# Mutations in a minibinder against a CENP-V/GFA domain-containing protein

The target was a CENP-V/GFA domain-containing protein from Alphaproteobacteria.

Target sequence: MSEQHEGGCLCGATRYVFSGAPRFAIRCYCRDCQRVSGGGHAPQIAVGRDGLTVTGALKIHRRTAESGSDLEFGFCGECGSPLTKSTSRAPEIAFLYVGSLDNPAIVAEFKPVFEAARQPWDQG

Starting binder sequence: GFTPEQLVLMAKTLGPDNVQDVRKLLEEAVKTGDKDVIREVVKELKKSKKPKVKALVKEYADKYLNNQ

Backbone model:
């Protein structure tokens, strides 16, 4: 049996559960992640979509990246908390924003990515 | 570091499109010493439309996959 982990939005209206270990963890410094998170970067984990169930008030914002990939940004429709991200290039994967985990400490290590867009004030 | 499977997934899911980020992923793939991993990462990174990225990916493909 795979271990299960849970998370959700600030207000509790949107929740998720996923099973299994995160495939990888990153701190993403790209401009999209800055805008979505409201900070200088967005810590996130990649999980298998097959083990992920989201319930409640999830809303999806869709856009096409310059590369041609279709992106979906999932957030709580009641409070706005960013929760998920997915890409058409890897439909078997979903990203979860680490701040939305009930127990963020399950993520021990992050690799920074897209550091070319890192803001000078974001030193961490 | 990242496992071989993680590196391929990162190349596939993140779609880096600047020289600095692409070089980082290529160097991690080379560190594995596994030509299949290098080939898969190169395959995904070749999808970039930017000339400097294409040239960098070709450089690594030529250097590490040339005996194919």
């Amino acid at each position: 049996m795979s271990e299960q982990h849970e998370g959700g939005c600030l207000c509790g209206a949107t929740r998720y559960v996923f099973s299994g270990a995160p495939r990888f963890a990153i701190r993403c410094y790209c401009r999209d992640c800055q805008r979505v998170s409201g900070g200088g970067h967005a810590p996130q984990i990649a999980v298998g979509r097959d083990g992920l169930t989201v319930t409640g008030a999830l809303k999806i914002h869709r856009r096409t990246a310059e590369s041609g990939s279709d992106l979906e940004f999932g957030f709580c429709g009641e409070c706005g908390s960013p929760l998920t991200k997915s890409t058409s290039r890897a439909p078997e994967i979903a990203f979860l924003y680490v701040g939305s985990l009930d127990n963020p400490a399950i993520v021990a290590e992050f690799k920074p990515v897209f550091e070319a867009a890192r803001q000078p004030w974001d030193q961490g | 570091g990242f496992t071989p499977e993680q590196l391929v997934l990162m190349a596939k899911t993140l779609g880096p499109d600047n020289v600095q980020d692409v070089r980082k992923l290529l160097e991690e793939a080379v560190k594995t010493g596994d030509k299949d991993v290098i080939r898969e990462v190169v395959k995904e990174l070749k999808k970039s439309k930017k000339p400097k990225v294409k040239a960098l990916v070709k450089e690594y493909a030529d250097k590490y996959l040339n005996n194919q």

All structures and effects on binding were computed predictions, not measurements.

## Round 1: glutamate in place of Asp17, histidine in place of Glu44

The model predicted that these binder mutations strengthened the interface, and the variant became the running best. Glu17 grazed target Ser67, whereas Asp17 had no stable partner. His44 gave up a salt bridge and a backbone hydrogen bond to target Arg89. These contacts did not explain the gain.

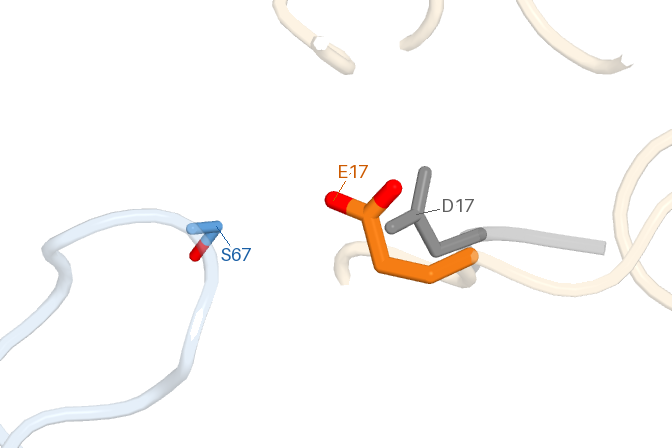
Glutamate (orange) in place of binder Asp17 (gray), with target Ser67 (blue). Dashes in these pictures mark polar contacts in a single prediction; the text counts only contacts that most of the models share.

## Round 2: serine in place of Gly15, threonine in place of Asp21

The predicted interface was likely worse than that of the running best. The variant could not be placed reliably. Asp21 had hydrogen-bonded to the backbone of target Glu115 and Ala116, which threonine may not reproduce, but either mutation could have been responsible.

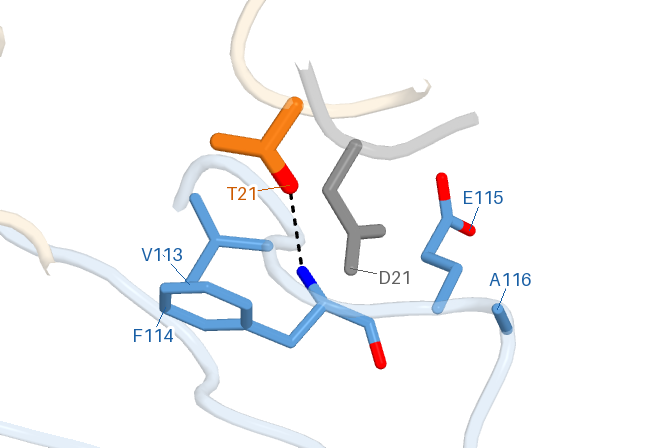
Threonine in place of Asp21, with target Val113 through Ala116.

## Round 3: asparagine in place of Lys12, tryptophan in place of His44

With these mutations, predicted binding was weaker than for the running best. Asn12 hydrogen-bonded through backbone to target Ser69 but lacked lysine's salt bridge to target Glu92, while Trp44 lay against target Arg89. The binder shifted, and its first helix lost contacts with target Arg23 and Phe24.

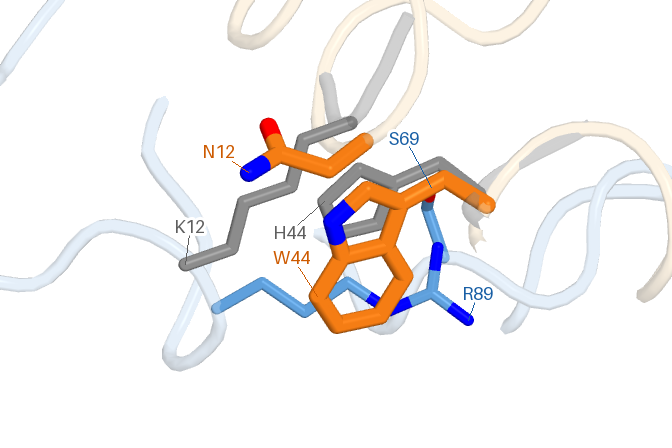
Asn12 and Trp44 with target Ser69 and Arg89, the old binder overlaid on the new pose.

## Round 4: glutamate in place of Gly15

This variant was predicted to be affinity-enhancing and became the running best. Glycine had only brushed target Arg89. Glu15 formed a salt bridge with it and hydrogen-bonded to target Ser67 and Ser69, suggesting that a carboxylate suited this patch of hydroxyls and positive charge.

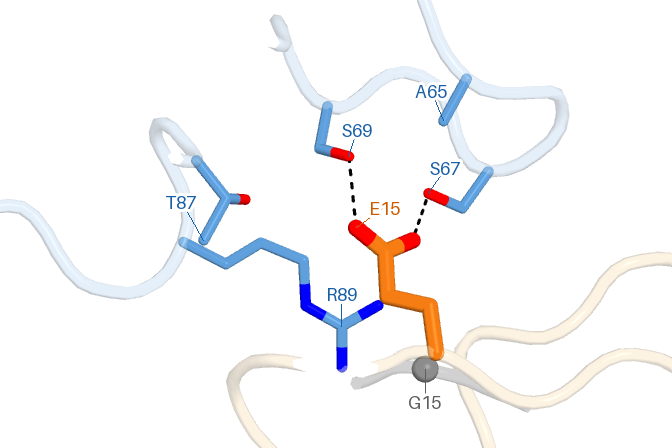
Glutamate in place of Gly15, with target Ser67, Ser69 and Arg89.

## Round 5: tyrosine in place of Leu14

The computed outcome against the running best was a wash, and leucine stayed. Tyr14 kept leucine's contacts with target Ile26, Phe95 and Phe114 and added others, including a hydrogen bond to target Gln44. However, the binder moved and lost contacts with target Arg23 and Phe24, perhaps cancelling the benefit.

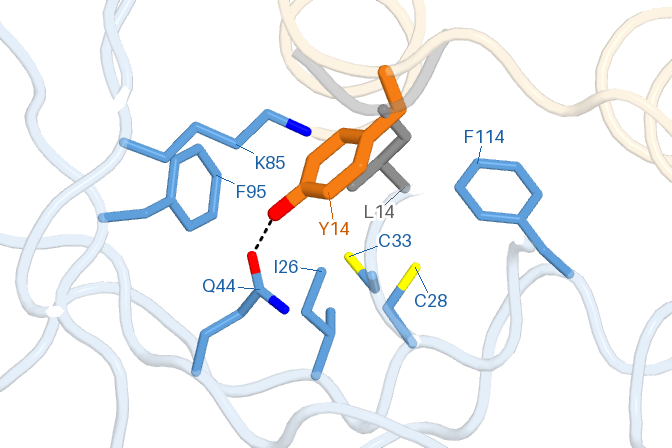
Tyr14 with target Ile26, Gln44, Phe95 and Phe114, the old binder overlaid on the new pose.

## Round 6: phenylalanine in place of Leu25

Against the running best, this variant was modelled as stronger and was carried forward. Leu25, in the binder's second helix, had made no lasting target contact. Phe25 reached target Phe114, probably extending the hydrophobic cover around that ring.

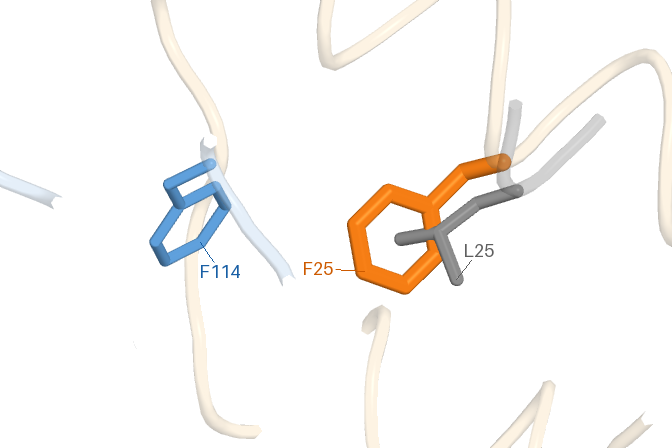
Phenylalanine in place of Leu25, with target Phe114.

## Round 7: tryptophan in place of Glu15

The model predicted that Trp15 weakened the interface. It rested against target Ser67 and Arg89 without glutamate's hydrogen bonds or salt bridge. Bulk apparently could not replace those polar interactions.

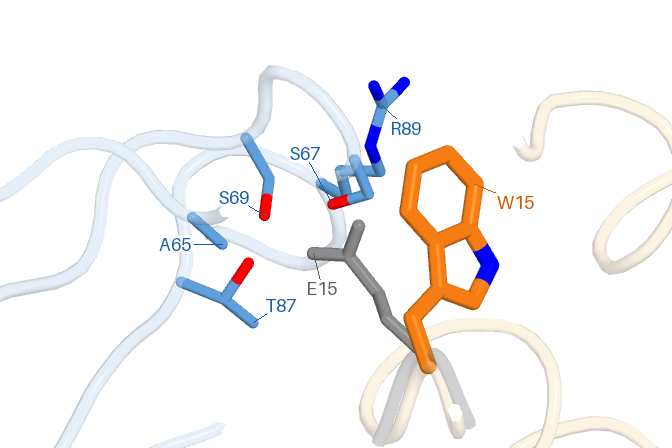
Tryptophan in place of Glu15, with target Ser67, Ser69 and Arg89.

## Round 8: tyrosine in place of Leu9, glutamine in place of Glu15

The computed interface was likely far worse than that of the running best. Tyr9 hydrogen-bonded to target Arg23 but lost leucine's contact with target Ile93. Neutral Gln15 still touched target Arg89, without the salt bridge or the serine hydrogen bonds. Either change may have contributed.

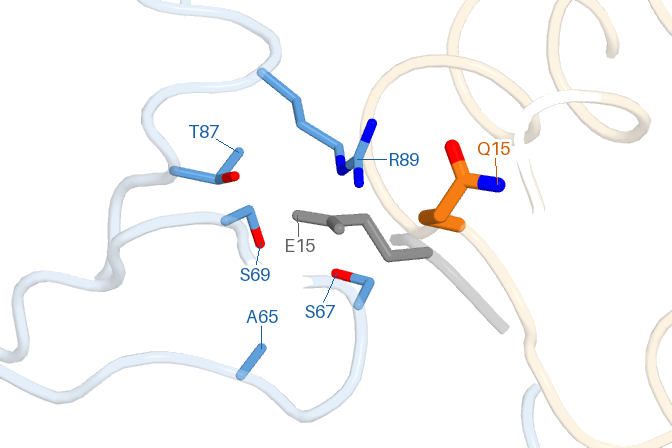
Glutamine in place of Glu15, with target Ser67, Ser69 and Arg89.

## Round 9: alanine in place of Gly1, lysine in place of Glu17

With these mutations, predicted binding was about the same as for the running best, and neither was kept. Ala1, like glycine, only skimmed target Lys111. Lys17 exchanged a faint contact with target Ser67 for a salt bridge to target Asp32, with no evident net benefit.

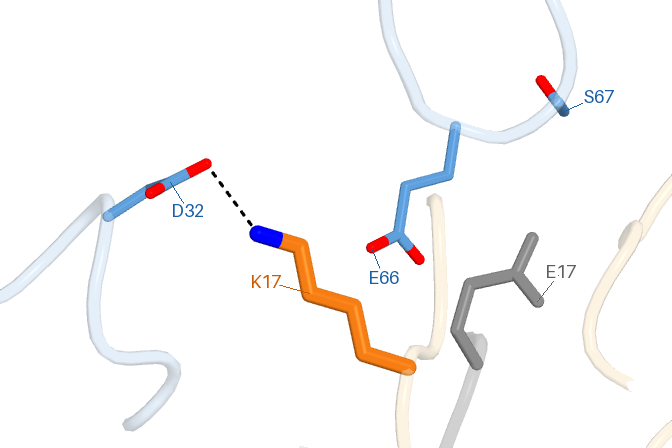
Lysine in place of Glu17, with target Asp32, Glu66 and Ser67.

## Round 10: valine in place of Leu14

This variant was predicted to be strongly affinity-lowering. Val14 still met target Phe114 but no longer reached target Ile26 or Phe95. This loop position appeared to need a longer side chain to span the hydrophobic patch, as leucine and tyrosine both did.

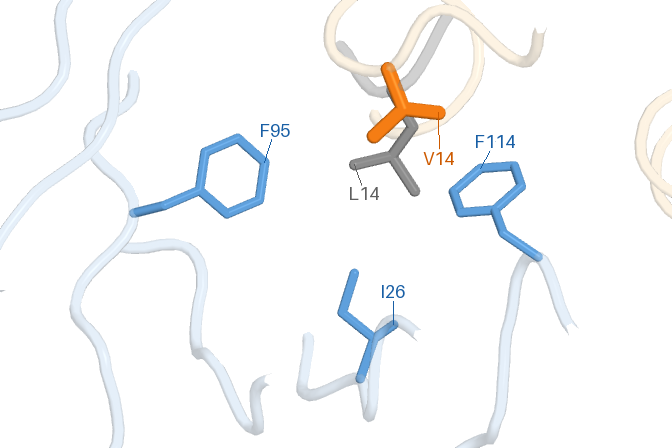
Valine in place of Leu14, with target Ile26, Phe95 and Phe114.

## Round 11: tyrosine in place of Leu14, leucine in place of Glu15

The predicted outcome against the running best was a loss. Tyr14 again hydrogen-bonded to target Gln44 in a shifted pose, while Leu15 lost glutamate's polar bonds and merely grazed target Ser67. Because Tyr14 alone had been neutral earlier, Leu15 was the likelier cause.

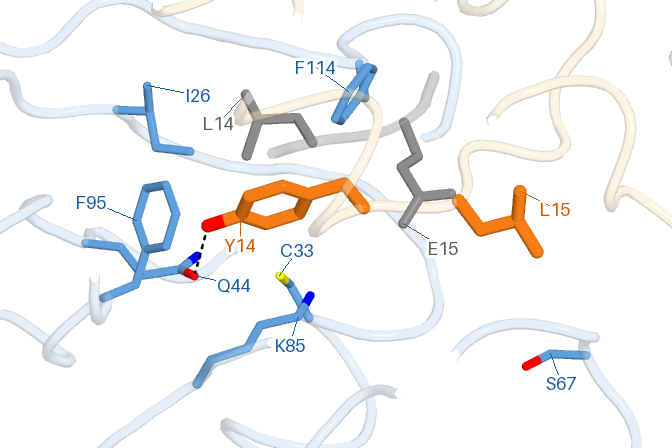
Tyr14 and Leu15, with target Ile26, Gln44, Ser67 and Phe95.

## Round 12: isoleucine in place of Leu9, methionine in place of Asp21

Against the running best, this pair was modelled as weaker. Ile9 lost contact with target Arg23, as did binder Gln6. Met21 lay against target Val113 and Phe114 but lacked aspartate's hydrogen bonds to the target backbone. The two effects could not be separated.

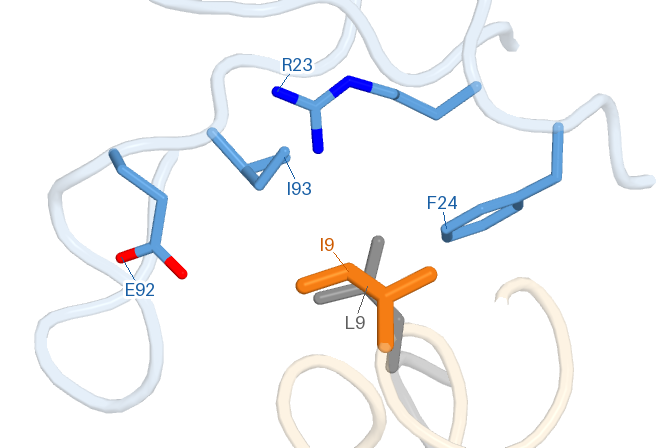
Isoleucine in place of Leu9, with target Arg23, Phe24 and Ile93.

## Round 13: isoleucine in place of Thr13

The model predicted that Ile13 weakened the interface. It kept contact with target Phe95 but traded target Thr87 for Phe24 and Ala90. A small polar residue may fit this first-helix position better, although the contacts alone did not establish why.

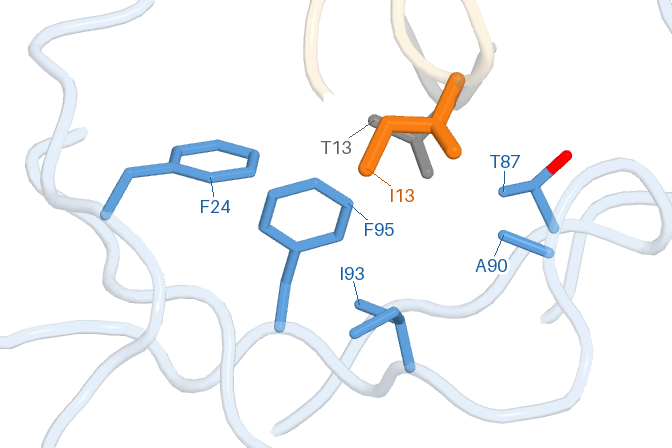
Isoleucine in place of Thr13, with target Phe24, Thr87, Ala90 and Phe95.

## Round 14: phenylalanine in place of Lys12, lysine in place of Asp21

The predicted interface was likely far worse than that of the running best. No dependable binding arrangement emerged. Phenylalanine could not keep Lys12's salt bridge to target Glu92, and lysine probably could not replace Asp21 in accepting hydrogen bonds from the target backbone.

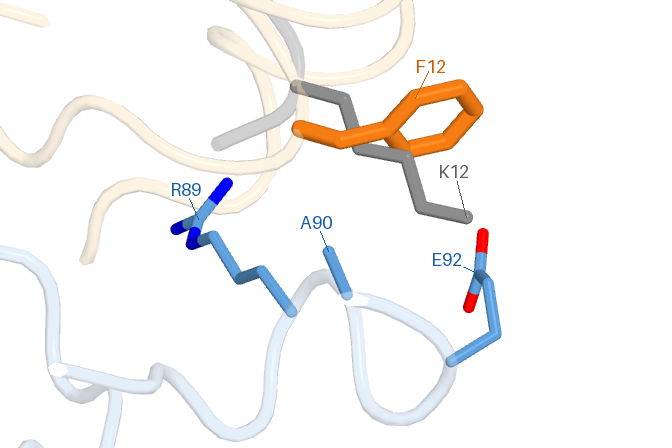
Phenylalanine in place of Lys12, with target Arg89, Ala90 and Glu92.

## Round 15: glycine in place of Glu15, glutamate in place of His44

With both starting residues restored, predicted binding was weaker than for the running best. Gly15 lost the bonds to target Ser67, Ser69 and Arg89, plausibly undoing the gain of round 4. His44 had by then acquired a backbone hydrogen bond to target Arg89, whereas Glu44 found no stable partner.

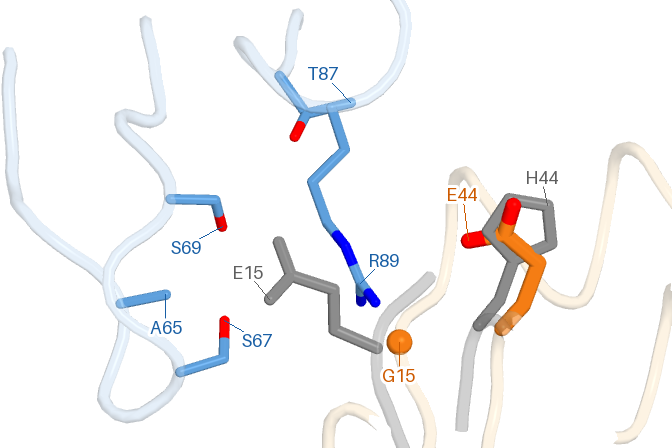
Gly15 and Glu44, with target Ser67, Ser69 and Arg89.

## Round 16: arginine in place of Pro16, methionine in place of Asn18

This variant was predicted to be sharply affinity-lowering. Its placement was too uncertain to assign contacts. Pro16 had rested on target Phe114 and Asn18 on target Ala116, and replacing both may also have disturbed the binder loop carrying Leu14 and Glu15.

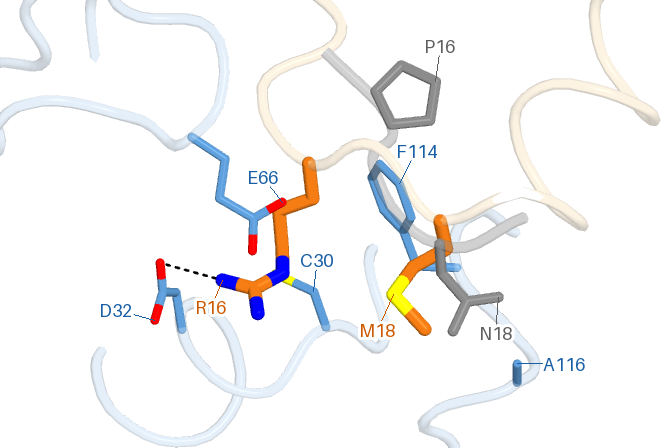
Arg16 and Met18, with target Asp32, Glu66, Phe114 and Ala116.

## Round 17: alanine in place of Val22, serine in place of Lys47

The computed outcome against the running best was a gain, and both mutations were kept. Lys47, in the binder's third helix, had put positive charge near target Arg89, whereas Ser47 hydrogen-bonded to it. Relief of repulsion was a plausible cause. Neither Val22 nor Ala22 held a target contact, but an indirect contribution remained possible.

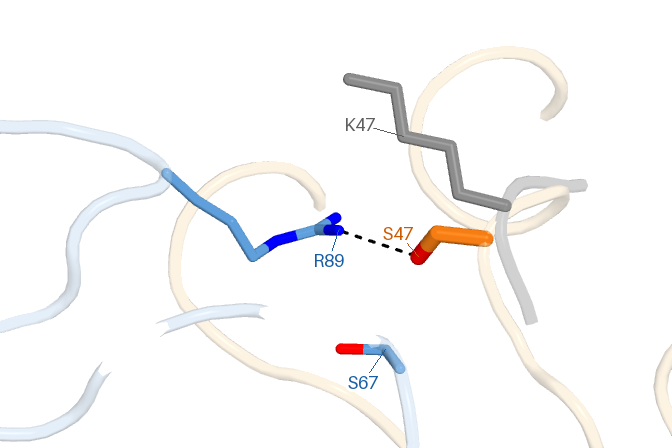
Serine in place of Lys47, with target Ser67 and Arg89.

## Round 18: tyrosine in place of Thr13

Against the running best, Tyr13 was modelled as much weaker. It touched more of the target and hydrogen-bonded to the backbone of target Lys85 and Ser86, while binder Asp21 stopped packing against target Ala116. As with isoleucine, added contacts did not help, suggesting limited room.

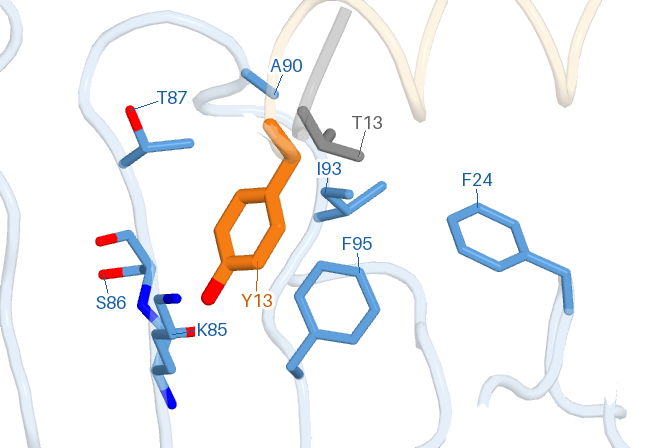
Tyrosine in place of Thr13, with target Lys85, Ser86, Thr87 and Phe95.

## The final design and what the predictions favored

The best design came from round 17 and was predicted to bind far better than the starting binder. It carried Glu15, Glu17, Ala22, Phe25, His44 and Ser47.

Final binder sequence: GFTPEQLVLMAKTLEPENVQDARKFLEEAVKTGDKDVIREVVKHLKSSKKPKVKALVKEYADKYLNNQ

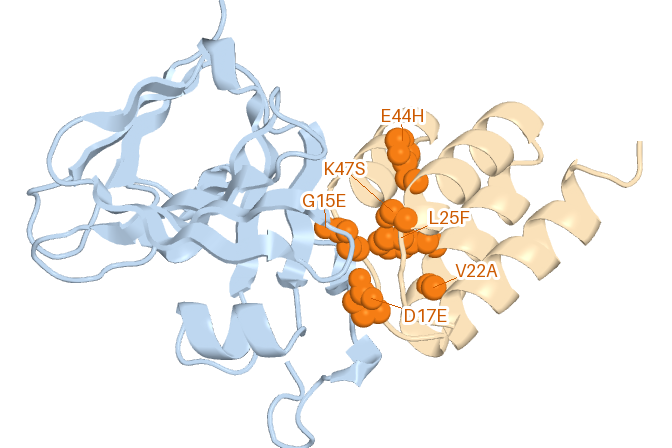
The final complex, with the target pale blue, the binder pale orange and the mutated side chains as orange spheres.

The predictions favored hydrophobic cover of target Ile26, Phe95 and Phe114, using a side chain with at least leucine's reach at binder position 14 and phenylalanine at 25. They also favored glutamate at 15, facing target Ser67, Ser69 and Arg89, and the small threonine at 13.

Paired mutations gave less direct support for binder Leu9 against target Arg23, Phe24 and Ile93, Lys12 opposite target Glu92, and Asp21 at the target backbone. The same held for binder Pro16 and Asn18 in the loop and a small, neutral hydrogen-bonding residue at 47.

The changes to avoid, by these predictions, were shortening binder residue 14, enlarging 13, removing the carboxylate at 15 and probably at 21, and possibly placing positive charge beside target Arg89. Extra contacts alone did not ensure a predicted gain.